Shaping a minibinder against a bacterial DUF1579 protein

The starting design is a helical minibinder of 73 residues that lies across the strands of its target, a bacterial DUF1579 domain-containing protein. All structures and binding effects here are computed, not measured.

Target sequence: MTAPALSERLFAAGPHPDLGEHAATYGRLIGSWRGEYRDPHPAGDEVGPLEVHFGWALEGRAVQDVWLVPDAAAATRRRIMYGTTLRVFDATAKLWRVDWFNARRGAHVHLVGRRIGDDIVQTGYWDDRPQRWCFREVGADAFTWEAHGLDDDGVGWRLQTRFRLIRVR

Starting design: MRPESPEEFVREIARKYRGGSKSDEEIIDIFRRRVKKSGITARELYNAFIAYYRQNKDLDIFSFFVFLLFLLR

Modelled complex:
Amino acid sequence: MTAPALSERLFAAGPHPDLGEHAATYGRLIGSWRGEYRDPHPAGDEVGPLEVHFGWALEGRAVQDVWLVPDAAAATRRRIMYGTTLRVFDATAKLWRVDWFNARRGAHVHLVGRRIGDDIVQTGYWDDRPQRWCFREVGADAFTWEAHGLDDDGVGWRLQTRFRLIRVR
Amino acid sequence: MRPESPEEFVREIARKYRGGSKSDEEIIDIFRRRVKKSGITARELYNAFIAYYRQNKDLDIFSFFVFLLFLLR
């Protein structure tokens, strides 16, 4: 008999029944994905590979992910990312509380997530401005992810990065 | 009687959000209709949302405010 390890207490096979319809907000993302990031820059966009993995966690009441830009060998990669997001449903507020940590930078961002059709819109505050981090056009085999910051005029949303992801089998 | 200032409008939205008696969807509908009627600009709303955040330091309400600004675009 072996005592439960962290992984056995953390990961779950599926959504908790208490989520009801709200399981579908992030539940469509469960699995593994590969693709690329594109970061706008005046001197030309920076492009590189990334991967992300989503799983049910904490009795299926949460979704956890890992985002990684591979450090692999050959690349002159500029984006430093190996991090995790914990996404917890708040049943009273009927919204998702989302906390991203980039372990390679010691960075943290808190957002609140809401589903709009095939999109997931996550809003918060980071880097001295309002942030909108969206999963766009989420389908069975692909999605786009975009981060926008709000300009000081309260009107212009500036694209900070775009990811394009394809599901891996 | 008096036209509602952006600051008063933001406080009212915050009260509805905190009060819990209305769904987010209901509050969004109220927000959209009153912004349209009032002529309050996105810039005025943003400034008022920021001022509210500085006073209250409530990230959950501010996240909702940011969502409202997104919906106006």

The binder's fourth helix makes most of the contact. Its F62, V66, F67 and F70 cover a largely nonpolar stretch of the target that includes I116, V121, Y125 and P130, while its S63 hydrogen bonds with target T123. From the third helix, Y46 rests against target P130 and L150. Binder D24 and D60 form salt bridges with target R114 and R97, respectively. Each variant is made from the template, meaning the best design so far.

Q: Can S63D, F64E and L69V together be regarded as beneficial for engaging the target?

A: No, they are predicted to be highly detrimental, and the binder cannot be placed reliably. Binder F64 and L69 only graze the target, whereas S63 fits against target V112 and T123. Burying a charge there may be costly, though no substitution is tested separately.

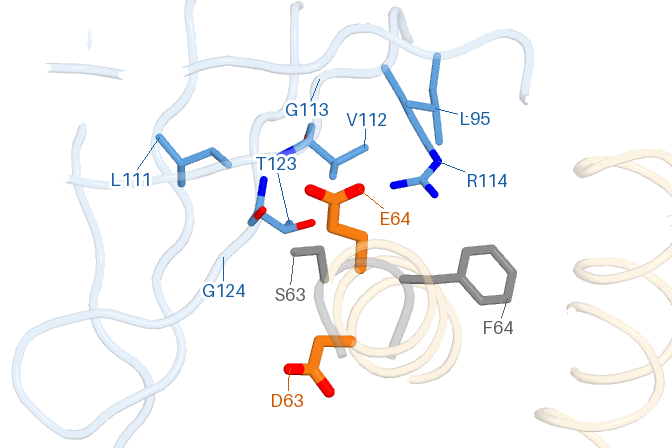
S63D and F64E near target V112, R114 and T123, with old side chains gray, new ones orange and target residues blue. These views use one predicted model apiece and draw its polar contacts as dashes; the discussion ignores those that don't recur across predictions.

Q: Judge the Y46E, L69A, F70Y variant: does binding drop?

A: No, predicted binding holds steady, and the template stays. In a shifted pose, binder E46 trades the tyrosine's packing for a salt bridge with target R132 and a hydrogen bond to W157. Binder Y70 hydrogen bonds to target D119, but S63 loses its bonds to target T123, so gains and losses may cancel.

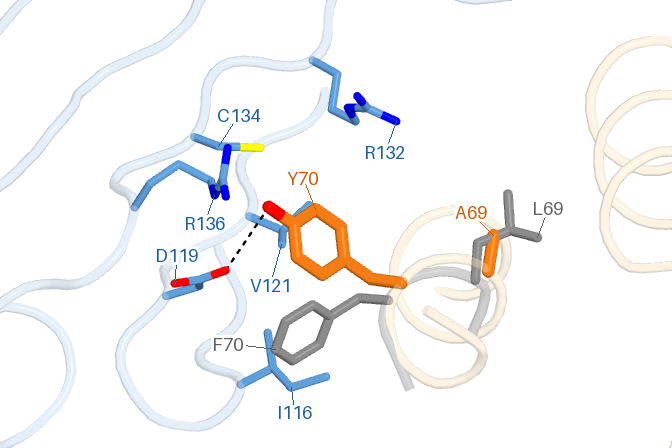
F70Y and L69A, with target D119, V121, R132 and C134.

Q: Does the R43S, V66N, R73H variant retain, exceed or fall short of the template's binding?

A: It falls far short in the prediction, with no dependable pose. Binder V66 sits among target T123, P130 and W157, where asparagine's amide may lack partners. Removing both arginines could also contribute.

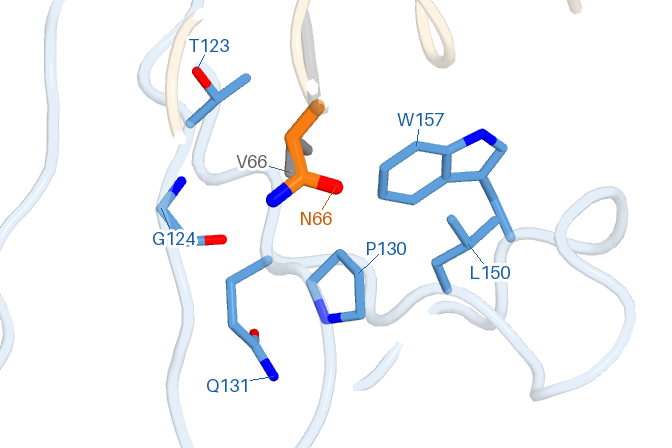
V66N among target T123, P130 and W157.

Q: Would F67S hurt the binder's grip on the target?

A: No, binding is expected to hold steady, and the template is unchanged. The phenylalanine lies on target R114, I116, V121 and T123, while serine keeps only I116. The binder shifts, and new hydrogen bonds from its Y17 to target R114 and its Y46 to target W157 may compensate.

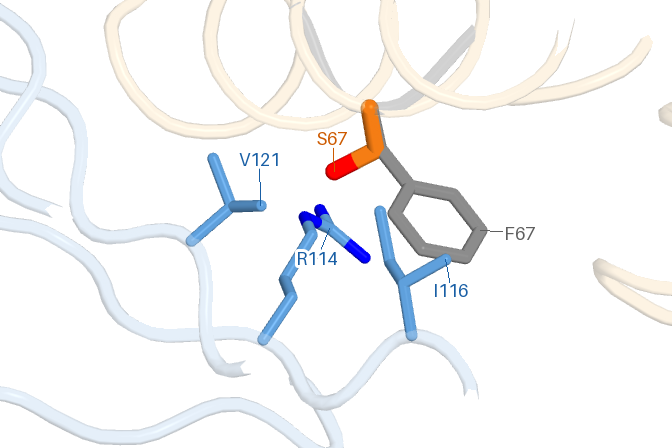
F67S beside target R114, I116 and V121.

Q: Can Y46W be regarded as beneficial for engagement?

A: No, it is predicted to be detrimental. Tryptophan still meets target P130, L150 and G154, but not D152. Binder F62 also leaves target P130, and S63 loses a hydrogen bond to target T123, suggesting that the larger ring disturbs the neighbouring helix's fit.

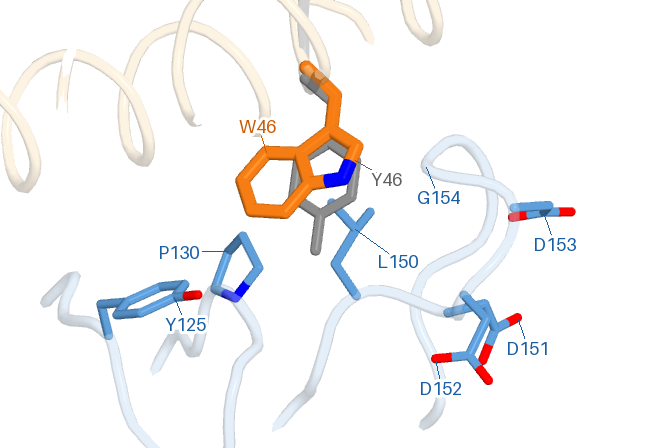
Y46W with target P130, L150, D152 and G154.

Q: Judge the F67D, F70Y variant: does binding drop?

A: Yes, modelled binding drops. Binder D67 gains a salt bridge with target R114, but neither substituted position now covers target V121, and binder S63 loses its bonds to target T123. The charge pair apparently fails to repay those losses.

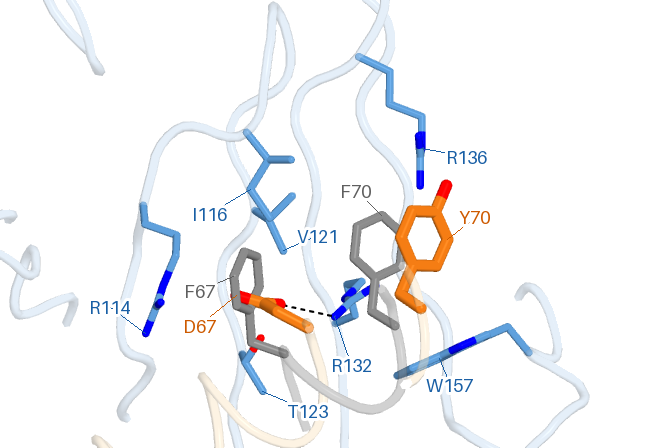
F67D and F70Y near target R114, V121 and R132.

Q: Does the F64L, V66T variant retain, exceed or fall short of the template's binding?

A: It exceeds it in the prediction and becomes the template. Binder L64 only brushes target R114, as F64 does. T66 keeps target T123 and P130 but leaves W157, and binder L69 settles against target L150. Threonine has valine's branched shape plus a hydroxyl, which may suit this partly polar spot, though either substitution could be responsible.

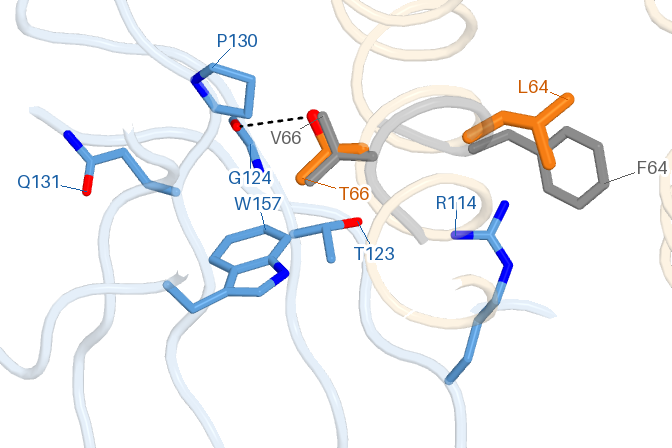
V66T and F64L, with target R114, T123, P130 and W157.

Q: Would L59R, L64A and F67Y hurt the binder's grip?

A: No, predicted binding is about the same, so they are not kept. All three positions retain their target neighbours: H110 for R59, a glancing R114 for A64, and the patch around I116 and V121 for Y67. Added contacts from binder S23 and D24 bring no evident net benefit.

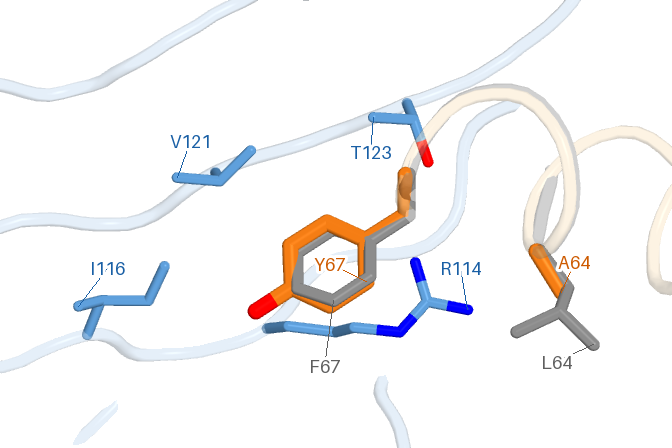
F67Y and L64A beside target R114, I116, V121 and T123.

Q: Can D24E, R43Y and D60N be regarded as beneficial?

A: No, the computed effect is severely detrimental, leaving no trustworthy pose. D60N removes the charge that pairs with target R97, and D24E lengthens the partner of target R114. Disturbing both salt bridges is a plausible cause, although the new tyrosine may also matter.

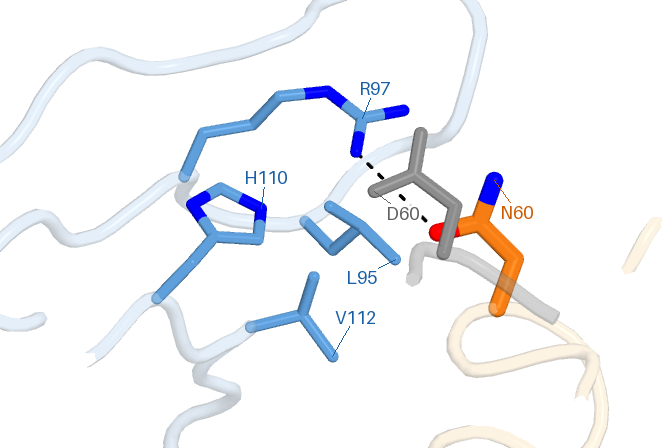
D60N near target L95, R97, H110 and V112.

Q: Judge the S63G, F67S variant: does binding drop?

A: Yes, predicted binding drops sharply, and the binder's placement becomes uncertain. F67S alone is tolerated in the starting design. Also trimming the side chain that lies on target V112, and putting flexible glycine in the helix, may remove too much support at once.

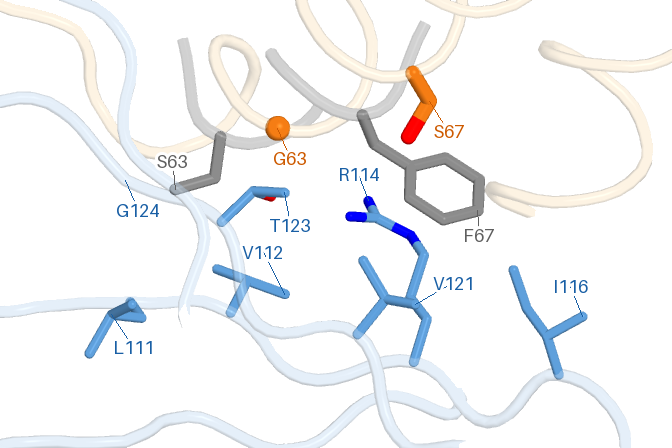
S63G and F67S, with target V112, R114, I116 and T123.

Q: Does the S63G, T66V variant retain, exceed or fall short of the template's binding?

A: It is predicted to fall short. Glycine keeps a backbone hydrogen bond to target T123 but loses the serine's other contacts. Valine regains target W157, while binder L69 comes off target L150. Either the missing serine or the reversal of V66T could explain the decline.

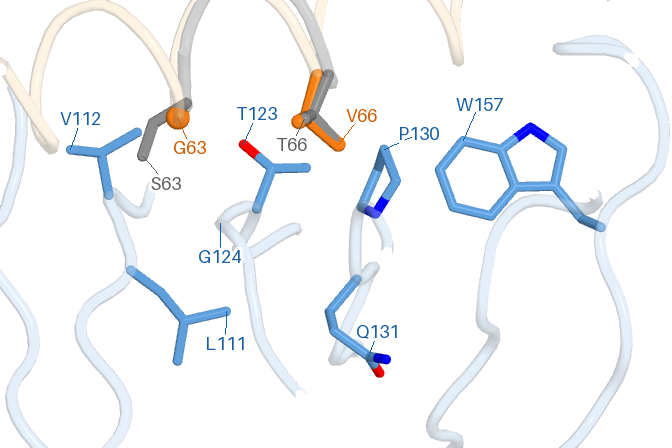
T66V and S63G near target V112, T123, P130 and W157.

Q: Would Y46M, F67S and F70Y hurt the binder's grip?

A: No, they are predicted to improve it greatly, and all three enter the template. The pose shifts, with binder M46 lying on target L150 and W157, and S67 on target I116. Binder Y70 spreads beyond target V121 and R132 to I116, D119 and C134, hydrogen bonding to D119 and R136. Binder R54 also gains a salt bridge with target D128.

Earlier variants containing F67S or F70Y bring no gain, so the combination seems to matter. Slimmer side chains at 46 and 67 may let the helices settle where the tyrosine can use both its ring and its hydroxyl.

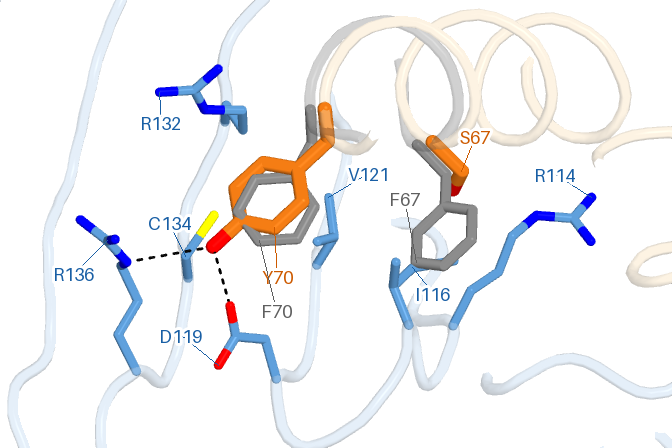
F70Y and F67S, with target I116, D119, V121, R132 and R136.

Q: Can D60E be regarded as beneficial for engagement?

A: No, it is detrimental in the prediction. Glutamate keeps the salt bridge with target R97 and the contacts with L95 and R114, and binder Y17 even gains a hydrogen bond to target R114. The contacts do not explain the loss.

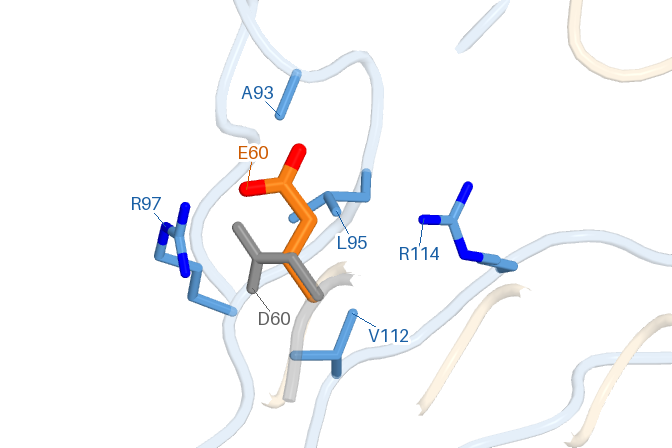
D60E beside target L95, R97 and R114.

Q: Judge the I50L, Y53M, L71Y variant: does binding drop?

A: Yes, computed binding drops steeply. Binder M53 and Y71 still meet target Y125 and I116, respectively, but L50 only skims target P130, where isoleucine rests firmly. The bridge from binder R54 to target D128 disappears, as does the contact of binder L59 with target T123. The third helix may be less well seated, though no single substitution can be blamed.

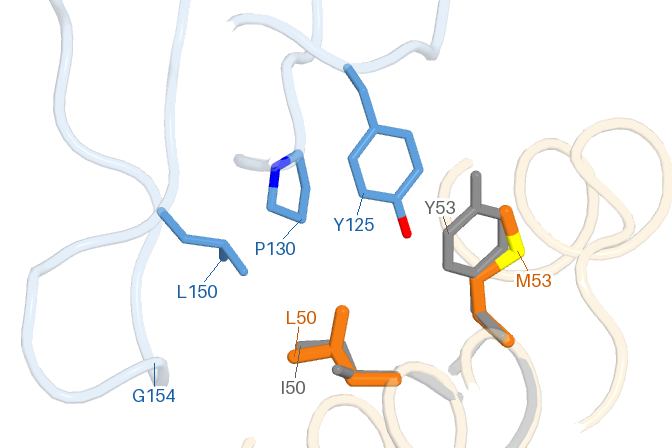
I50L and Y53M near target Y125, P130 and L150.

Q: Does R73Q retain, exceed or fall short of the template's binding?

A: It retains it in the prediction and is not adopted. The binder's terminal arginine pairs with target D119 but also lies near the positive target R136. Glutamine gives up both the attraction and the repulsion, which may balance out.

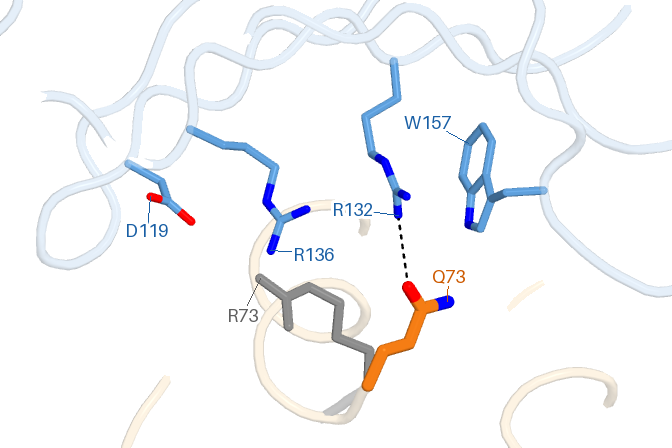
R73Q with target D119, R132, R136 and W157.

Q: Would L69D hurt the binder's grip?

A: No, it is predicted to improve it, and it joins the template. In this pose leucine has no lasting target contact, whereas aspartate hydrogen bonds to target W157. Binder R73 moves away from target R136 to lie on W157 and bond to the backbone of V155, while binder M46 leaves W157. Both the new polar bonds and the arginine's move probably help.

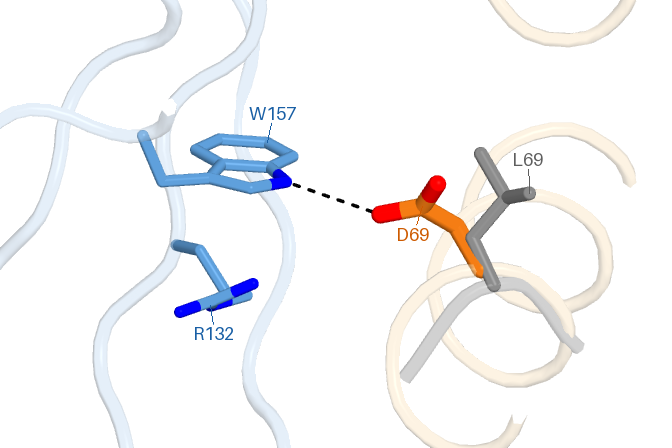
L69D beside target R132 and W157.

Q: Can S63G alone be regarded as beneficial?

A: No, its predicted effect is inconsequential, and serine stays. Glycine loses the hydrogen bond to target R114 and most contact with V112 and T123, while binder I50 gains target Y125. Serine seems dispensable in this pose, so the earlier losses involving S63G may reflect the accompanying substitutions or the earlier pose.

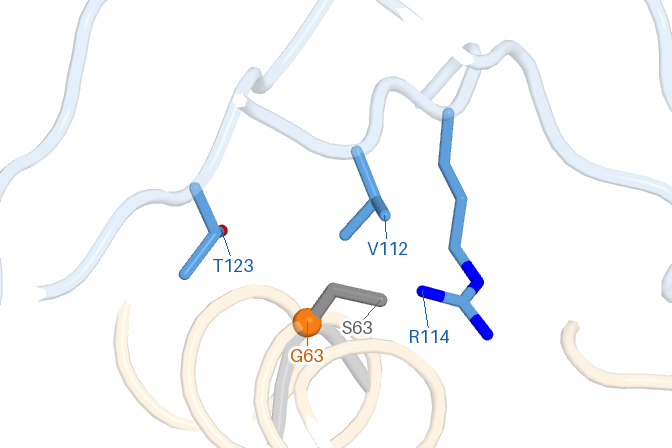
S63G near target V112, R114 and T123.

The best design overall carries Y46M, F64L, V66T, F67S, L69D and F70Y. It is predicted to bind far better than the start, and its interface is modelled with confidence.

Final design: MRPESPEEFVREIARKYRGGSKSDEEIIDIFRRRVKKSGITARELMNAFIAYYRQNKDLDIFSLFTSLDYLLR

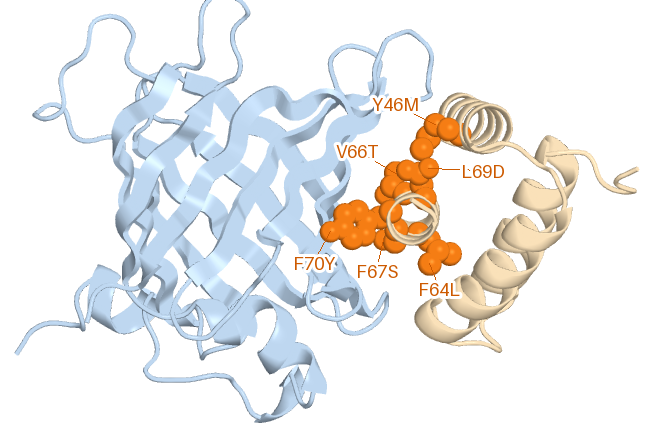
The whole final complex, with the target pale blue, the binder pale orange and side chains that differ from the start as orange spheres.

The predictions favor a helix laid across the target's strands, combining nonpolar packing with well-placed polar groups. Binder L59, F62 and L71 cover target V112, Y125 and I116, respectively. Threonine at 66 hydrogen bonds to target T123, aspartate at 69 to W157, and tyrosine at 70 to D119. That tyrosine is favored in company with a small serine at 67 and a flexible methionine at 46. On the third helix, I50 and Y53 add packing on target P130 and Y125. Binder D24, R54 and D60 supply opposite charges for target R114, D128 and R97.

Among single substitutions, the predictions disfavor bulky tryptophan at 46 and the longer glutamate at 60. Combined substitutions give less certain warnings against acids at 63, 64 or 67, asparagine at 66, altering D24 and D60 together, and reshaping the packing at 50, 53 and 71.